Engineer: The target is a colicin E5 ribonuclease domain-containing protein from Pectobacteriaceae, possibly just one domain of it: MLNDPSETMFVLGDVYKEQALEYYGYLRSELLKSKELISNAEKSLIIAIESRKKAEQDKKTADQKLKDEQEKNKGKTPDIKFDDKIRDQLGTRGWTEKDVRDAVSKGAKGSAEDKRSPKKTPPDFLGRNDPASVYGESGKYVVVNDRTGEVVQVSDKNDPEWVDDSRIIWGK

The starting design is a 63-residue minibinder: SLEPLIRYIEDFLDRLKEILRLMSDADIKGKAKMRSIISQITGVLDIVKAANAVEAYIDYLNN

Predicted complex (target, then binder):
């Protein structure tokens, strides 16, 4: 078989003009049979283009909505959670749940890490403990895990000699 | 001549291939269907090119 189709066609046509005309007619007939195929493919392309444009626009809208929700929630703690141990400590240490929520609403005044048992607060893949925020002031504070919202510690407001946990870093 | 049709089909194939490239790899059935369409249109292009070459040869013989 020749490697150059134009040489093949030239050789065939060079011998017989009448056969070349007949072959041309055959090829044009095959193109007519392909007309509907081309039309359907053109419709499919248009539909695919429009579908892609809509999906891209919907993604942009969804991304912006998510960004807006994240900005709206910026600076908020997660919902505050009290386990039974902390609930039992509140009253004896001079806190109510409302007092804790009030302190949290004023914004973090310090930072710490939640280094409770590995089962409660397993380190991440880099060995880092969960971050925590400290609310209130020296001797009158609560510590909240930033990831889970769990209250980790409440200071004893009834103890004028309370020594702040050494892991707390006070500041804005 | 059939050169305008060849250019049209070549451009059309380029557009089909671009859409195929942008389609999600997870859309297995959709990509397979698009590949089938591209294959069929490529076959049509081959026929148009052959017809154009034969047409040019016939014109040459008439001069």
């Amino acid at each position: 078989m020749l490697n150059d189709p134009s040489e093949t066609m030239f050789v065939l046509g060079d011998v017989y003009k009448e056969q070349a005309l007949e072959y041309y007619g055959y090829l044009r007939s095959e193109l007519l049979k392909s007309k509907e195929l081309i039309s359907n493919a053109e419709k499919s392309l248009i539909i695919a283009i429009e579908s892609r444009k809509k999906a891209e626009q919907d993604k942009k809208t969804a991304d912006q909505k998510l960004k807006d929700e994240q900005e709206k929630n910026k600076g908020k703690t997660p919902d505050i959670k009290f386990d039974d141990k902390i609930r039992d400590q509140l009253g004896t240490r001079g806190w109510t749940e409302k007092d804790v929520r009030d302190a949290v609403s004023k914004g973090a005044k310090g930072s710490a890490e939640d280094k409770r048992s590995p089962k409660k607060t397993p380190p991440d893949f880099l060995g880092r403990n969960d971050p925590a925020s400290v609310y209130g002031e020296s001797g009158k504070y609560v510590v909240v895990n930033d990831r889970t919202g769990e209250v980790v510690q409440v200071s004893d407001k009834n103890d004028p000699e309370w020594v702040d946990d050494s892991r707390i870093i006070w500041g804005k | 001549s059939l050169e305008p049709l060849i250019r049209y089909i070549e451009d059309f194939l380029d557009r089909l291939k671009e859409i195929l490239r942008l389609m999600s790899d997870a859309d297995i059935k959709g990509k397979a269907k698009m590949r089938s369409i591209i294959s069929q249109i490529t076959g049509v292009l081959d026929i148009v090119k052959a017809a154009n070459a034969v047409e040019a040869y016939i014109d040459y013989l008439n001069n």

What does the site look like?

Analyst: It is a long helical surface, running from target Tyr16 to Arg52. The binder's first helix covers the stretch from Ala41 to Arg52, and its second follows the target from Ala41 back to Lys17. All structures and binding changes here come from computation, not measurement. Each candidate is built on the best design so far, the incumbent, and compared with it.

Engineer: Binder Tyr57 rests against target Phe10 and Ala20. Is Y57I a help, a hindrance, or neither?

Analyst: A predicted hindrance. The variant cannot be placed reliably, so its contacts are unknown. Isoleucine probably lacks the ring's reach and broad surface.

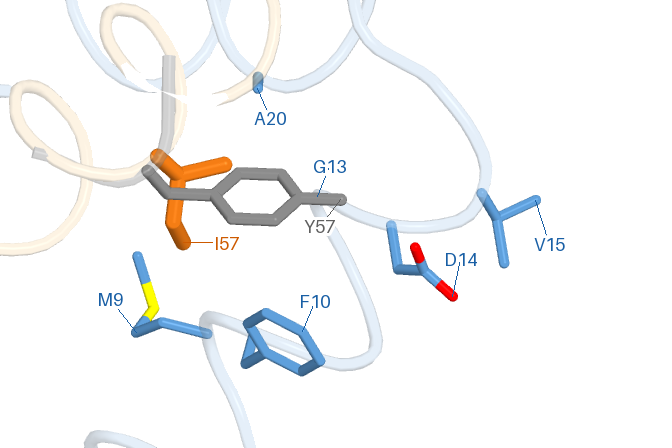
Y57I is overlaid on the incumbent's pose, with the old side chain gray, the new one orange, and target residues, including Phe10 and Ala20, blue. Throughout, dashed lines are the polar contacts of just the one model drawn; the text goes by what most predictions agree on, which may be fewer bonds.

Engineer: Binder Ile41 touches target Ile38 and Ala41. Would you expect I41R to help engagement?

Analyst: No, it should hinder it. No dependable binding arrangement emerges, plausibly because a long, charged arginine suits this nonpolar patch poorly.

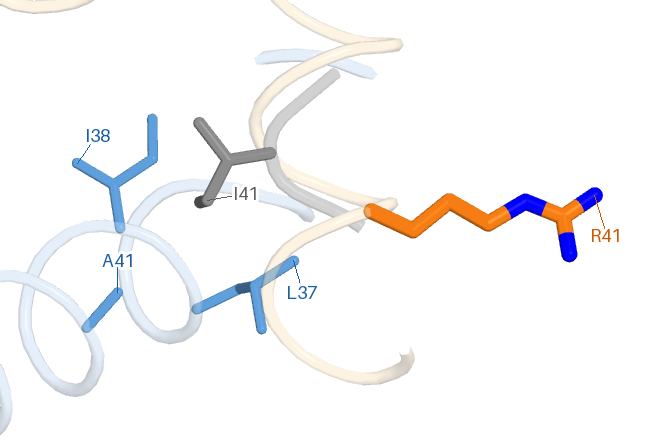
I41R is overlaid on the incumbent's pose beside target Leu37, Ile38 and Ala41.

Engineer: Binder Val44 meets target Ser34 and Ile38. Evaluate the effect of V44Y on affinity.

Analyst: Predicted affinity decreases, and the docking becomes uncertain. Tyrosine may be too bulky where the helices approach closely.

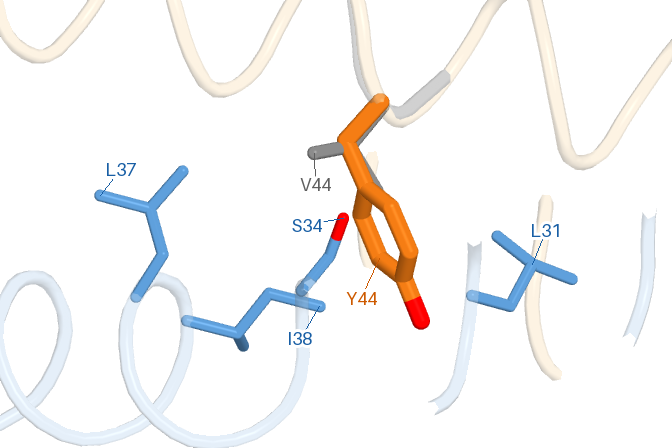
V44Y is overlaid on the incumbent's pose near target Ser34 and Ile38.

Engineer: Binder Ala50 only grazes target Leu27. Would A50F bind better or worse than the incumbent?

Analyst: Worse, by prediction, with no trustworthy contacts to inspect. A light touch need not mean there is room for a ring.

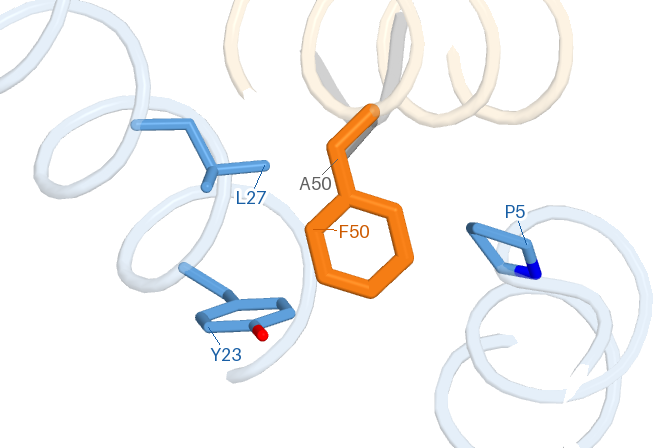
A50F is shown with target Pro5, Tyr23 and Leu27.

Engineer: Binder Phe12 lies against target Ala41, Glu42 and Leu45. Hypothetically, would F12Y make binding worse or better?

Analyst: Worse in the model, which leaves the placement unresolved. The added hydroxyl may crowd the site or lose water without gaining a partner.

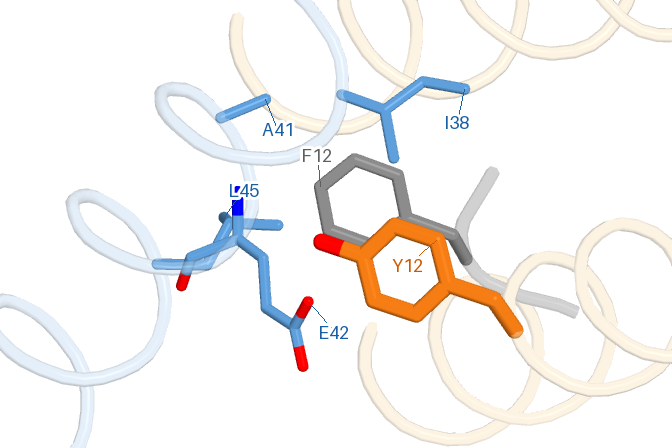
F12Y is shown with target Ala41, Glu42 and Leu45.

Engineer: Binder Ile19 contacts target Ile49. Does I19V make the binder stick better?

Analyst: No, predicted binding stays roughly where it was, so Ile19 remains. Valine touches target Leu45 instead, perhaps trading one nonpolar contact for a comparable one.

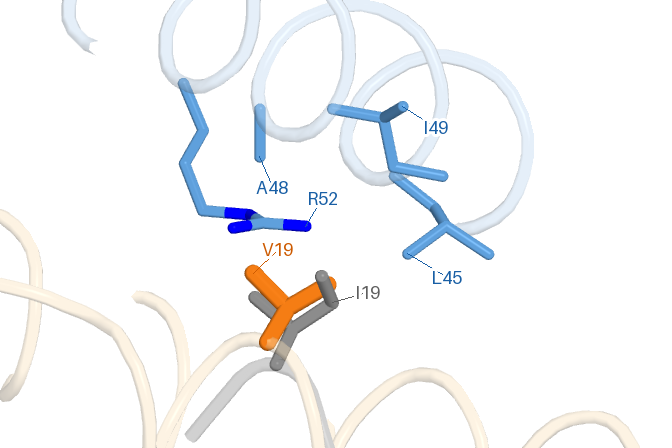
I19V is shown with target Leu45 and Ile49.

Engineer: Binder Glu55 lies against target Tyr24 and hydrogen-bonds to it, while binder Phe12 still meets target Ala41, Glu42 and Leu45. What is your verdict on F12Y+E55Q?

Analyst: A computed hindrance, with no reliable geometry. F12Y is unfavorable alone, so this pair says little about removing the charge at position 55.

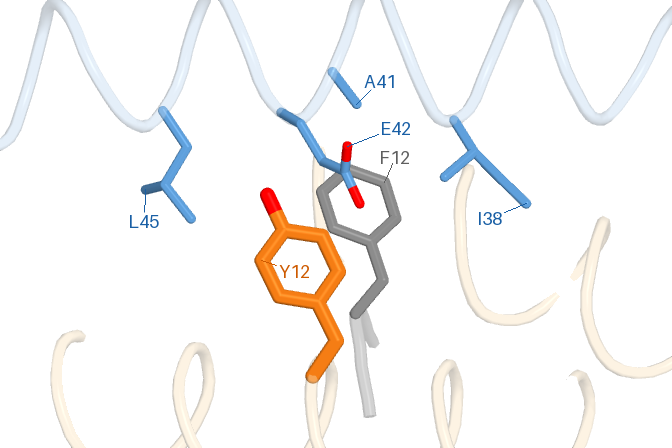
The pair's F12Y mutation is shown with target Ala41, Glu42 and Leu45.

Engineer: Binder Ile41 meets target Ile38 and Ala41, and binder Leu61 meets target Lys17. Should I41V+L61V help engagement?

Analyst: Yes, it is expected to help, and it becomes the incumbent. Val41 keeps only target Ile38, while Val61 still touches Lys17. Smaller side chains may let the helix settle better, but the contacts do not explain the gain, and neither mutation can take sole credit.

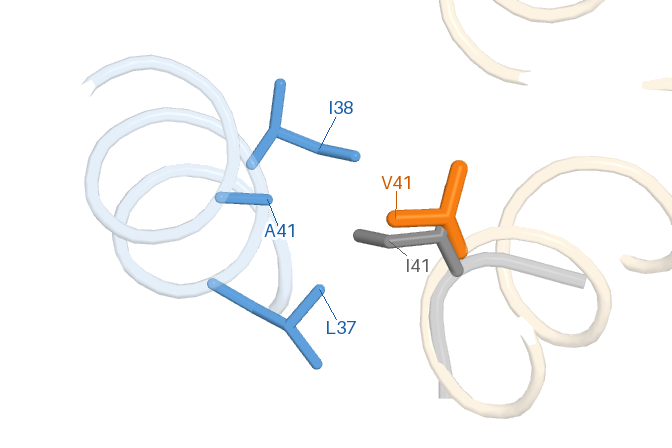
The pair's I41V mutation is shown with target Leu37, Ile38 and Ala41.

Engineer: Binder Gln40 leans on target Leu37. How does Q40I affect affinity?

Analyst: Predicted affinity falls sharply, and the binder has no clear placement. Isoleucine looks like a natural partner for leucine, but its branching near the backbone may fit poorly where flexible, polar glutamine is comfortable.

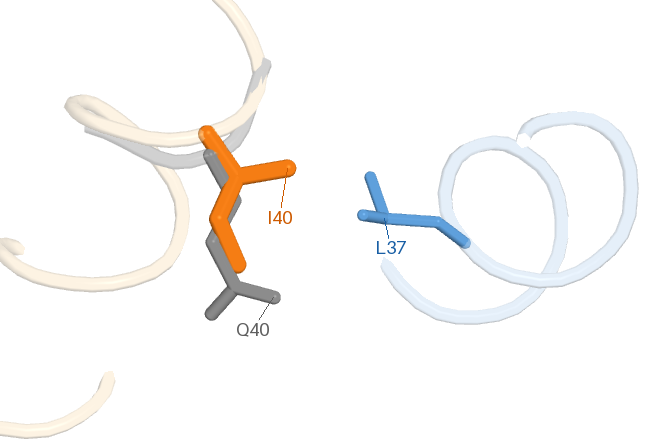
Q40I is overlaid on the incumbent's pose beside target Leu37.

Engineer: Binder Ala51 sits against target Tyr24 and Leu27. Would A51L bind better or worse than the incumbent?

Analyst: The prediction is worse. The new contacts are uncertain, but leucine could wedge apart helices that alanine lets lie close.

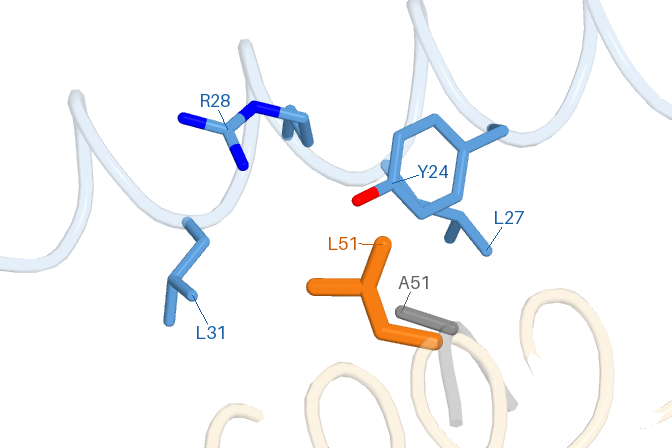
A51L is shown with target Tyr24, Leu27, Arg28 and Leu31.

Engineer: Binder Leu22 touches target Arg52. Suppose the mutation is L22P: worse or better?

Analyst: Neither, as modelled, so Leu22 stays. Proline only brushes Arg52, while binder Ile19 gains contact with target Ala48, which may compensate. Proline usually strains a helix, so I would not generalize from this tolerance.

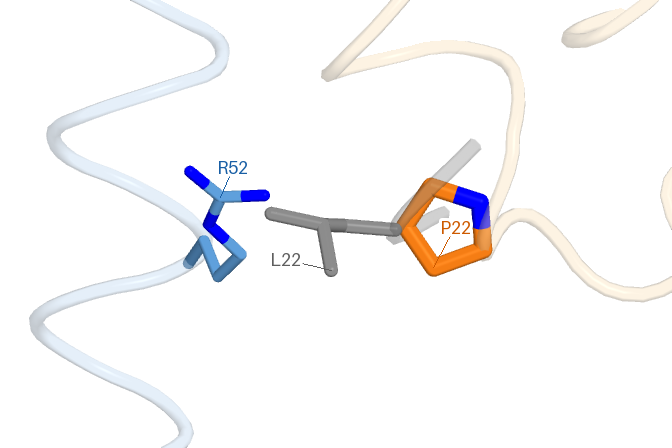
L22P is shown with target Arg52.

Engineer: In this incumbent, binder Tyr57 touches target Met9 and Ala20. Does Y57I improve binding on this background?

Analyst: No, predicted binding is far worse, with no settled arrangement. Losing on both backgrounds strengthens the inference that isoleucine cannot replace the ring's packing.

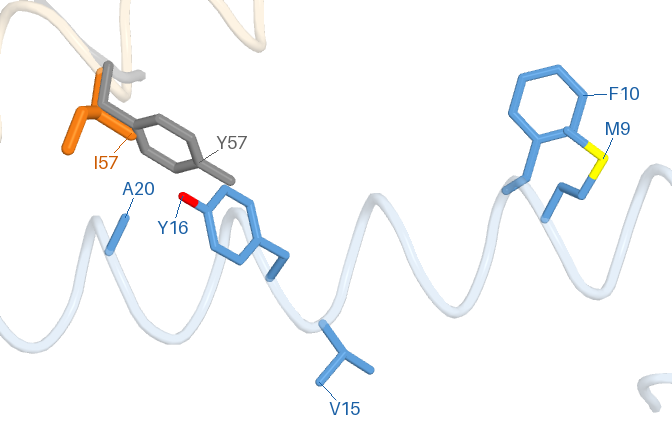
Y57I is shown with target Met9, Phe10 and Ala20.

Engineer: Binder Glu55 still touches and hydrogen-bonds to target Tyr24. Is E55M a help, a hindrance, or neither?

Analyst: A large predicted hindrance, leaving the complex poorly defined. Methionine offers similar length but cannot match a carboxylate as a hydrogen-bond acceptor, which probably matters here.

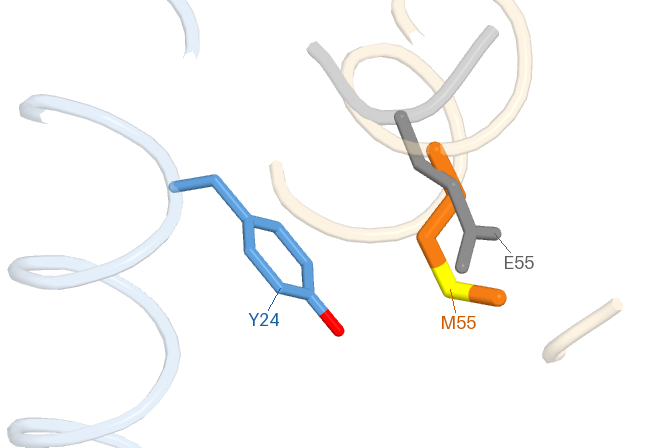
E55M is shown with target Tyr24.

Engineer: Binder Ile58 nestles among target Ala20, Leu21 and Tyr24. Would you expect I58L to help?

Analyst: Yes, it is predicted to help, and it is carried forward. Leucine touches the same residues, so the contacts offer no explanation. Its shape or greater preference for helices might contribute.

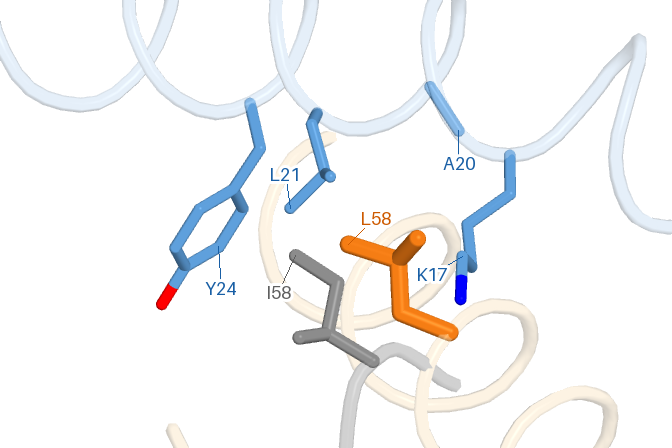
I58L is shown with target Ala20, Leu21 and Tyr24.

Engineer: Binder Tyr8 hydrogen-bonds to target Glu42. Evaluate Y8F.

Analyst: Computed affinity drops steeply, and no convincing docking remains. Phenylalanine keeps the ring and loses only the hydroxyl, which suggests that the hydrogen bond is an important anchor.

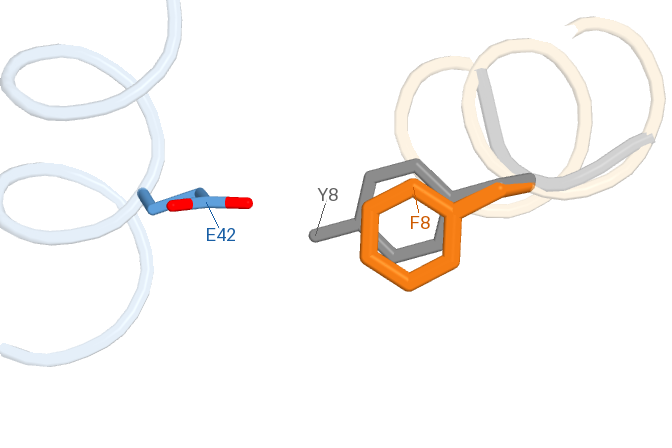
Y8F is overlaid on the incumbent's pose beside target Glu42.

Engineer: Binder Val48 contacts target Leu31. How would V48A compare with the incumbent?

Analyst: It is predicted to bind better and takes its place. Alanine retains Leu31, while binder Leu2 now reaches target Arg28 and binder Val44 adds target Leu37. Less bulk may allow a closer fit elsewhere.

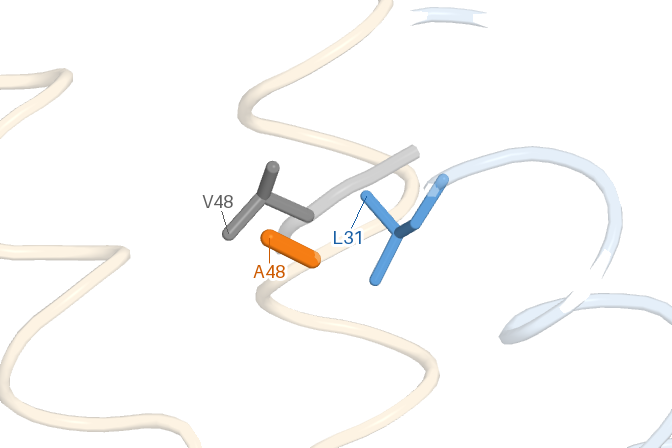
V48A is shown with target Leu31.

Engineer: Binder Leu58 meets target Ala20, Leu21 and Tyr24. Would reverting it with L58I now be worse or better?

Analyst: Neither, by prediction, so Leu58 stays. Isoleucine has the same partners. Leucine's earlier advantage may depend on the background, which now includes Ala48, or may be less firm than one comparison suggests.

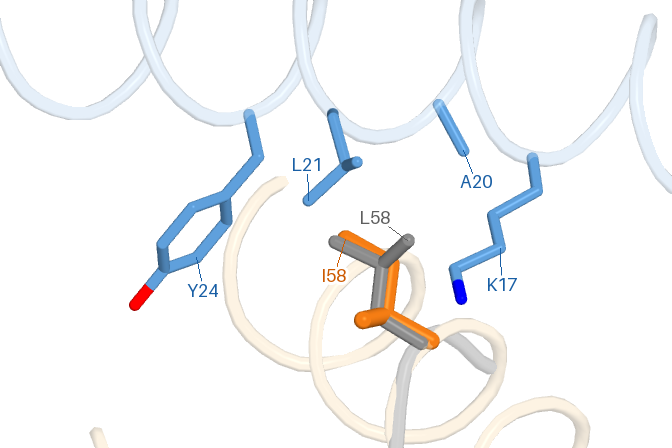
L58I is shown with target Ala20, Leu21 and Tyr24.

Engineer: Binder Ile19 now touches target Leu45 and Ile49. Does I19E make the binder stick better?

Analyst: Yes, it improves predicted binding and is kept. Glutamate retains those contacts, adds target Ala48 and Arg52, and forms a salt bridge with the arginine. Its carbon stem probably preserves the packing while its tip supplies a complementary charge.

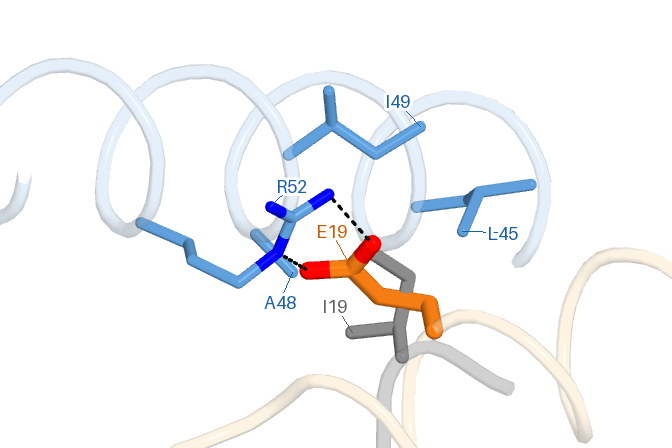
I19E is shown with target Leu45, Ala48, Ile49 and Arg52.

Engineer: Which design ranks best overall?

Analyst: The one carrying I19E+I41V+V48A+I58L+L61V. It is predicted to bind far better than the start, with a confidently modelled interface: SLEPLIRYIEDFLDRLKEELRLMSDADIKGKAKMRSIISQVTGVLDIAKAANAVEAYLDYVNN

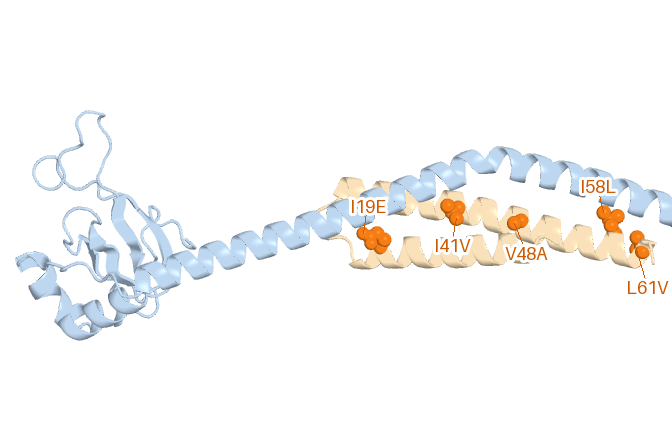
The final complex shows the target in pale blue and the binder in pale orange, with side chains that differ from the start as orange spheres.

Engineer: What does this target want from a binder?

Analyst: The predictions favor a close-fitting nonpolar strip supported by specific polar partners: the hydroxyl of binder Tyr8 for target Glu42, binder Glu55 for target Tyr24, and binder Glu19 for target Arg52. They favor Phe12 and Tyr57 as the binder's aromatic packing residues, and leucine or isoleucine at 58 against target Ala20, Leu21 and Tyr24.

Along the target's stretch from Leu27 to Ile38, they favor compact binder residues: valine at 44 and alanine at 48, 50 and 51. Valine at 41 is supported only together with valine at 61. Binder position 22 appears more forgiving.

They argue against bulk at binder positions 44, 50 and 51, arginine at 41, an added hydroxyl at 12, and isoleucine at 57. They also disfavor nonpolar replacements for binder Tyr8, Gln40 and Glu55, where Y8F, Q40I and E55M each carry a large predicted cost.